The target is a Baseplate protein J-like domain-containing protein from Sphingomonadales.

Target sequence: MRKEQAILTQLEGIPASYPAVEGVTGSALAVAWQRIEYHIAFRYTPRSVEWRVLSTGCEFIPPLAPVTGIEIQVGDDAPYSPETGPLGGYILPCGLVTITGSVGAGPAPAAVLEAVRRYAKYIESGSKLPVGVNRFSSGDADVSIRGDQVSPSMAMANSGAGDLLRPFRRVF

Starting binder sequence: HHHSPSSPDYVRIEITIRRKGKKPAKKISYVPKKEFDLDPDEGFPVPVGPGEYGAFKLEGPDTAILITAKINDKNQIETTKRRITLDEFLKLN

Predicted structure:
């Protein structure tokens, strides 16, 4: 039976500050940046990362970018710098691998800064479009979610941030 | 055991799971209003423990992927991903 390569855990440092965005201050800036960076899987401010991966020996494509430093460690062996592979990822040995490094580099593109601004302003305004029960289906199963008198915000779509971020969103 | 927050910053959600040949099952949970946000491509938010929530995405007729995130004791964002059955999900608090 072939097993899939799997990221078991991800540890990500929290930057002390994020790039400034006109009209957005304090905790609203951090919240907006964290949500945007999660959405696009790209980081514009340096931070540490660790991945624990159950490797099949295939090339590992990190779920976060850009990687600015990386080492692998297997068990108690000395850490080492991995070789890069043809897909722009890293060659891992089979088994349980700990990957430590850093991600995040600027500058953020203007479209990303505008997306952060729109998202933050949407959240601050409290304006939301009503949405009904949301239904998600797979095979013969389906799940619906209904909130008590409050519709979900759908903030990424309704703020317009999602449209600005589409070219920058990584698939992983 | 956590029934409901006393704060108006939470919303009570009703999660209904329907499977072919089974009686619909319901789960009542509380999610902070700021986390009651949907992205069609990323699944939907569910609570998974005290002060903790995750993204839930159906994978098959009886399985789902649950991605959880929390701030750990070293002030890092700790993200885990696990495959879970729908019956296991219904048993979570």

All structures and effects described here are predictions from a structural model, plausible but not verified by experiment.

Trial 1 makes the binder swaps R12F and F36T. R12 pairs its backbone with target D148, while F36 rests on target S151 and P152 and pairs with S153. Predicted affinity decreases sharply. The variant cannot be placed reliably on the target, so the cause is unclear.

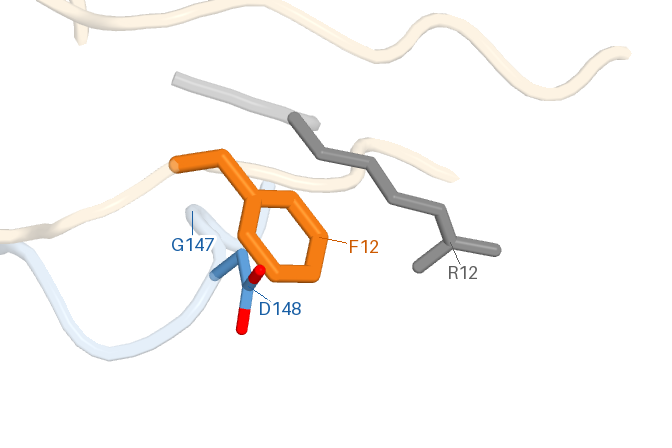
R12F overlaid on the earlier pose near target G147 and D148, with the old side chain gray, the new one orange and target residues blue. In every panel, a dashed line is a polar contact in that particular model; some don't hold up in repeat predictions, and the text doesn't count them.

Trial 2 combines F36V with L38Y, replacing a helix leucine that touches target N134 and P152. Predicted affinity is essentially unchanged, and the starting design remains the current lead. V36 only grazes target S151, but the new tyrosine takes over the backbone pairing with target S153, which may compensate.

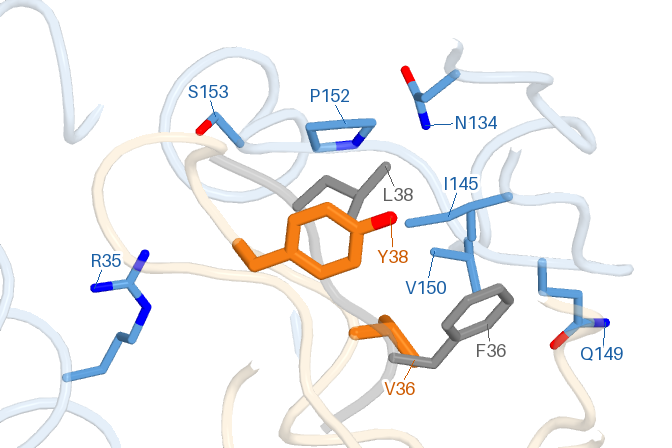
L38Y and F36V near target N134, P152 and S153.

Trial 3 tests L58Y and T79W. L58 lies against target F136, S137, S138 and V143, and T79 pairs with the backbone of target Q10. The swaps are predicted to diminish binding greatly. No dependable complex emerges, perhaps because one or both large rings crowd the interface.

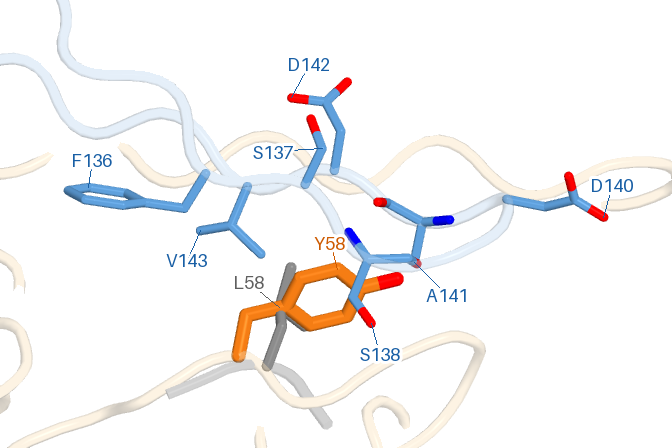
L58Y overlaid on the earlier pose near target F136, S138 and V143.

Trial 4 changes the same leucine with L58F and adds I71V, at a residue that brushes target I14. Predicted affinity decreases. The binder's placement is uncertain, but together with trial 3 this suggests that aromatic rings fit position 58 less well than leucine.

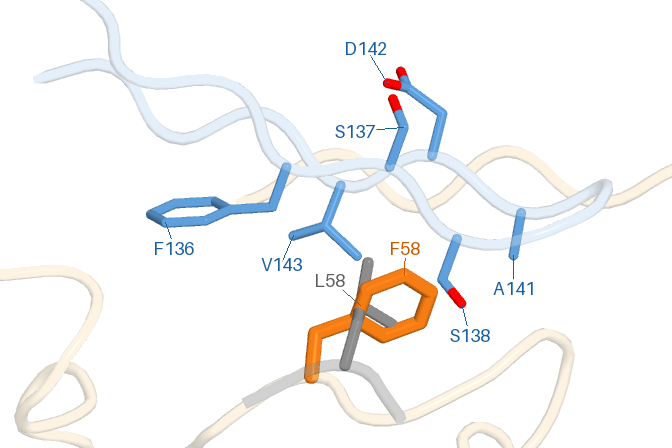
L58F beside target F136, S138 and V143.

Trial 5 pairs L38A, at the contact with target N134 and P152, with F44Y, at a loop residue touching target F136, V143 and I145. A large decrease in predicted affinity follows. With no reliable placement, the loss of leucine packing cannot be separated from the added hydroxyl.

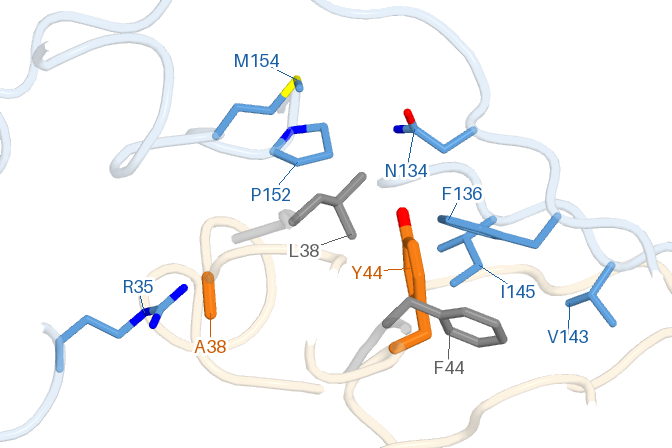
F44Y and L38A overlaid on the earlier pose near target F136, I145 and P152.

Trial 6 replaces that phenylalanine through F44N and adds D39N, where the aspartate skims target R35, H39 and M156. The pair is predicted to boost binding, and the variant becomes the current lead. N44 contacts target I145 and S151, binder N39 and D41 form backbone hydrogen bonds to target R35, and binder V11 and I15 gain packing on target Q149 and I145. Binder D37 loses its salt bridge to target R35. The benefit may come from a resettling of the loop and its surroundings.

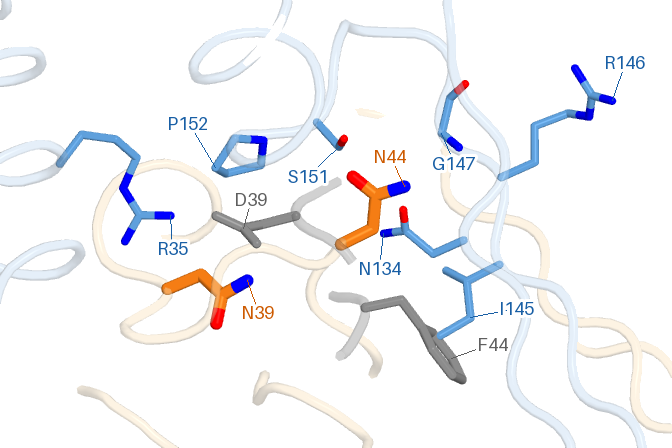
F44N and D39N among target R35, I145 and S151.

Trial 7 introduces P5S and E14Y. P5 has no lasting target contact, and E14 pairs with the backbone of target R146. Predicted affinity increases, and both swaps are kept. Y14 retains the pairing and also lies against that arginine, a partner well suited to an aromatic ring. S5 grazes target D148 and binder R12 gains a salt bridge to it, so either swap could contribute.

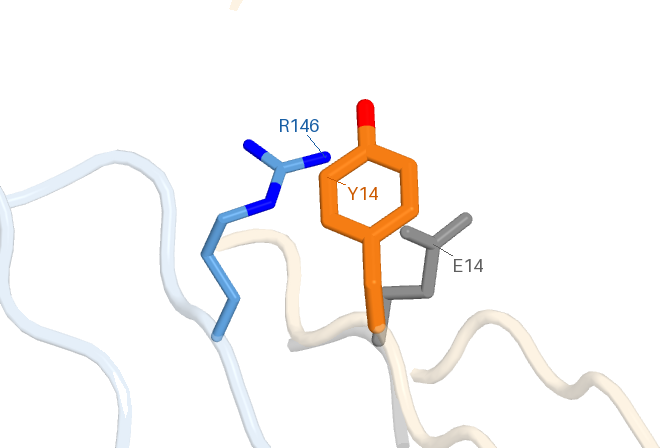
E14Y beside target R146.

Trial 8 applies T16I and N44Y. T16 pairs with the backbone of target S144, and in the current lead N44 hydrogen-bonds to target G132, N134 and I145. These swaps are predicted to diminish binding severely. The model finds no trustworthy arrangement, leaving no contacts to explain the loss.

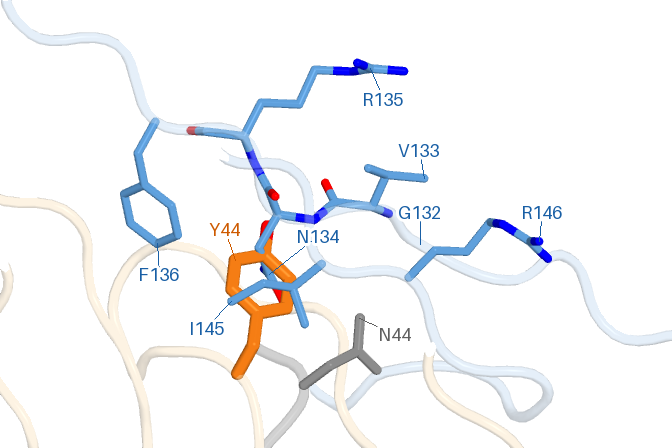
N44Y overlaid on the earlier pose near target G132, N134 and I145.

In trial 9, F36I and E78M alter residues that touch target P152 and L11, respectively. Predicted affinity decreases steeply. M78 keeps its contact, whereas I36 sits against target Q34 instead of P152 and binder E42 loses a hydrogen bond to target H39. A shifted binder helix is a possible cause.

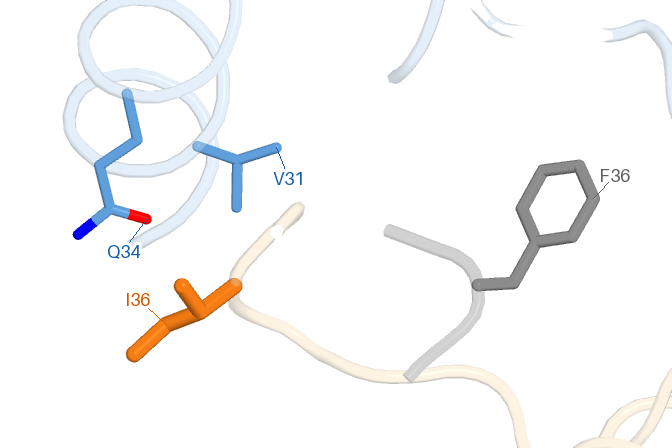
F36I near target V31 and Q34, with the old binder overlaid on the new pose.

Trial 10 combines N44Y, at the asparagine bonded to target G132, N134 and I145, with T80M, at a contact with target T9. The combination is predicted to boost binding and gives the new current lead. M80 stays on target T9. Y44 hydrogen-bonds to the backbone of target G132, Q149 and S151 and nestles against I145, R146, G147 and V150. A ring with a polar tip appears to suit this site, although T80M may also help. Trial 8 began from the same design, so T16I now looks the likelier source of that loss.

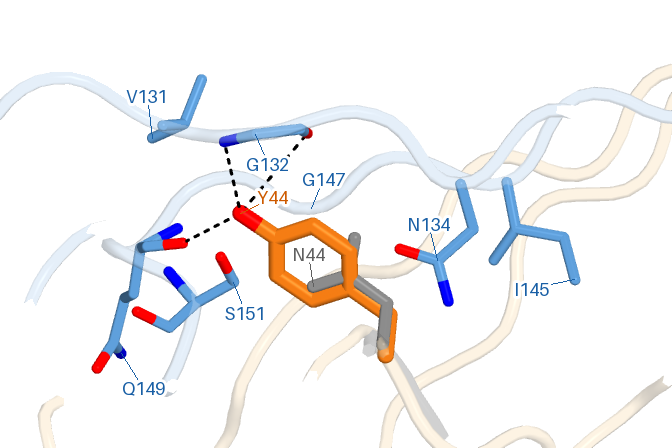
N44Y among target G132, I145, Q149 and S151.

Trial 11 makes D37L and E42S. D37 touches target V31, while E42 hydrogen-bonds to target H39 and S153 and lies against P152. The result is a large decrease in predicted affinity. No reliable complex is obtained; serine may be too short to span these partners, though removing either acidic group could matter.

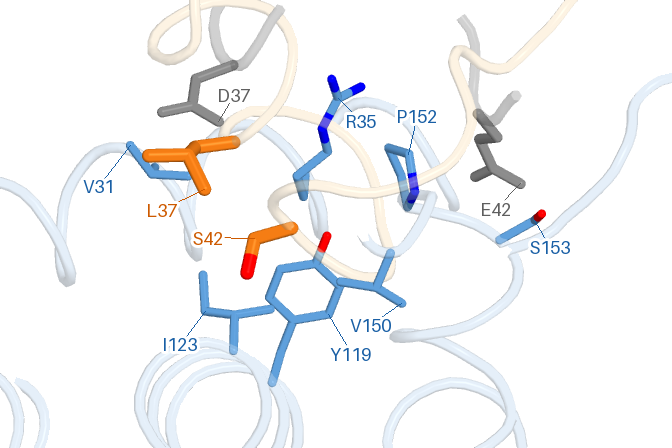
E42S and D37L overlaid on the earlier pose near target V31, P152 and S153.

Trial 12 tests L38M and Y44W. The L38 backbone bonds to target Y38, and Y44 bonds to target G132, Q149 and S151. The swaps are predicted to diminish binding. M38 makes only glancing contact, and W44 packs broadly but without the tyrosine's hydrogen bonds, suggesting that bulk does not replace the hydroxyl.

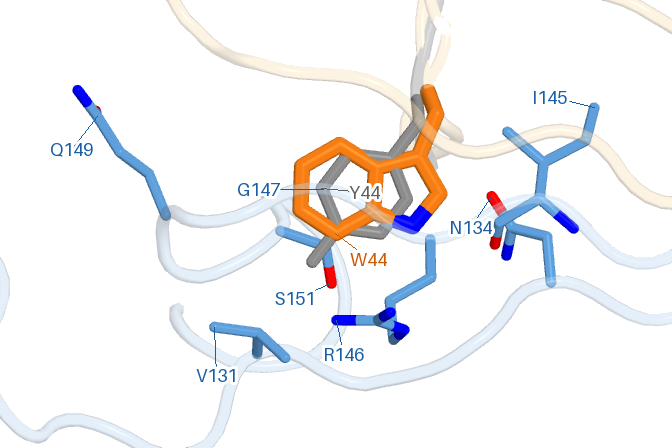
Y44W among target V131, N134, I145 and S151.

Trial 13 introduces R12Y and I17M, at strand residues touching target D148 and V143, respectively. Predicted affinity decreases greatly. Both keep their partners, but position 12 loses a backbone hydrogen bond, and binder L38, D41 and E42 lose bonds to target Y38, R35 and H39 as other contacts form. These shifts do not clearly explain so large an effect.

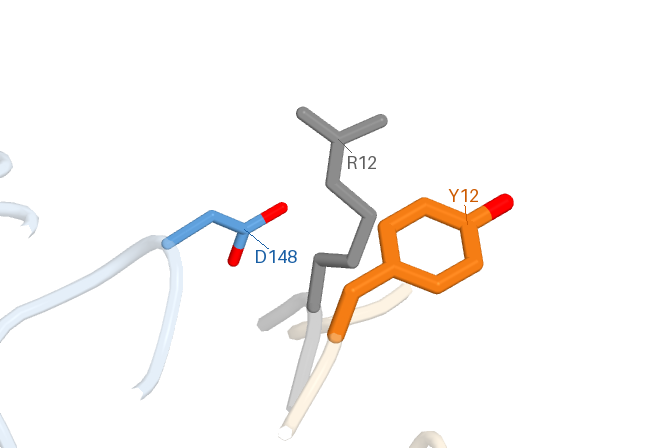
R12Y beside target D148.

Trial 14 changes the same arginine with R12N and adds N75K, at a residue grazing target I14. Predicted affinity holds about steady, and the current lead stays. K75 remains peripheral, while N12 preserves the contacts with target D148 and adds a hydrogen bond. A positive charge at position 12 therefore seems dispensable.

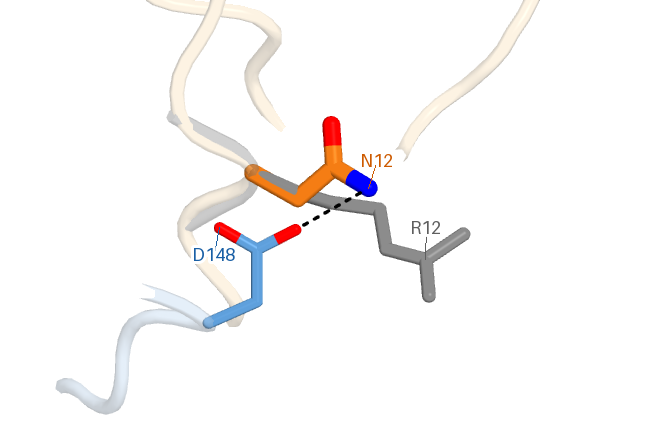
R12N beside target D148.

In trial 15, D37P replaces a helix residue resting on target V31, and K57L replaces one that skims target F136. Together they are predicted to diminish binding sharply. P37 makes only faint contacts, L57 has no stable partner, and binder E42 leaves target H39, although new salt bridges form to target R35. Proline, which lacks a backbone NH, may distort the helix.

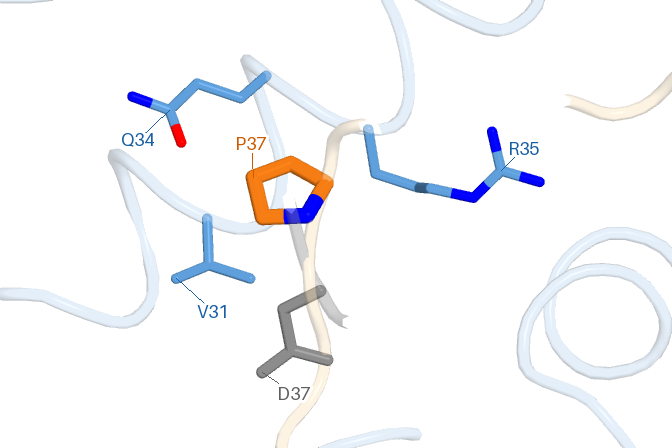
D37P near target V31, Q34 and R35.

Trial 16 applies Y14L and P40I, at residues lying against target R146 and Y38, respectively. There is little change in predicted affinity, and neither swap is kept. I40 retains its contact, and L14 loses the packing but keeps the backbone pairing, which suggests that the ring at position 14 is not essential.

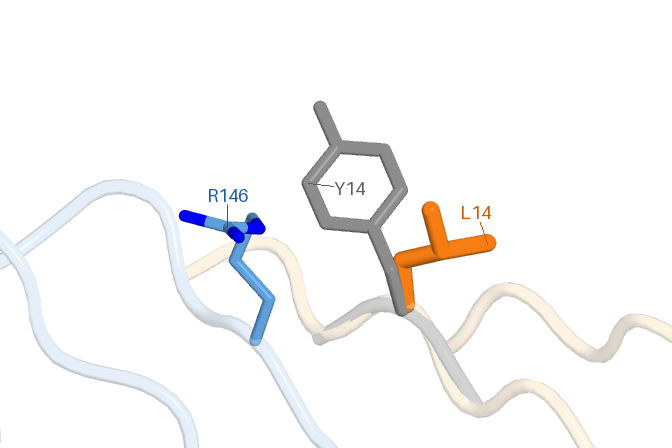
Y14L beside target R146.

Trial 17 combines R12Y, at the contact with target D148, and R19P, at a strand residue touching target A141. Predicted affinity decreases by a wide margin. Y12 keeps its contacts, P19 only brushes target D140 and A141, and binder L38 and D41 lose bonds to target Y38 and R35. Proline suits strands poorly, but R12Y also accompanies the loss in trial 13, so either could be responsible.

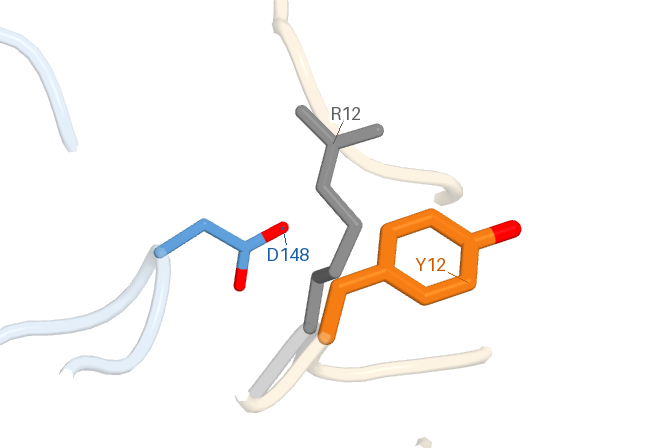
R12Y next to target D148.

The best design overall comes from trial 10. It differs from the start by P5S, E14Y, D39N, F44Y and T80M, and its predicted affinity is far higher.

Final binder sequence: HHHSSSSPDYVRIYITIRRKGKKPAKKISYVPKKEFDLNPDEGYPVPVGPGEYGAFKLEGPDTAILITAKINDKNQIETMKRRITLDEFLKLN

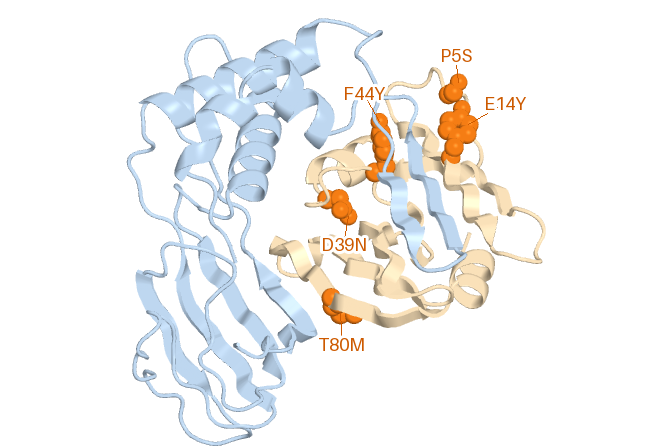
The whole final complex, with the target pale blue, the binder pale orange and side chains that differ from the start shown as orange spheres.

The predictions favor a binder that pairs its backbone with the target along two stretches: binder positions 12, 14, 16, 18 and 20 against target D148 through D140, and binder positions 77 and 79 against target E12 and Q10. Nonpolar side chains at binder positions 15, 17, 46, 56 and 58 cover target F136, V143 and I145. At position 44 the predictions favor tyrosine, which both packs and hydrogen-bonds, though its benefit depends on the accompanying sequence. They also favor keeping binder F36 on target P152, D37 on target V31 and E42 between target H39 and S153. Position 12 appears to accept arginine or asparagine, and position 14 tyrosine or leucine.

The changes to avoid in the binder are aromatic rings at 12 or 58, isoleucine at 16 or 36, proline at 19 or 37, serine at 42 and tryptophan at 44. Each comes paired with another swap, so these cautions remain inferences.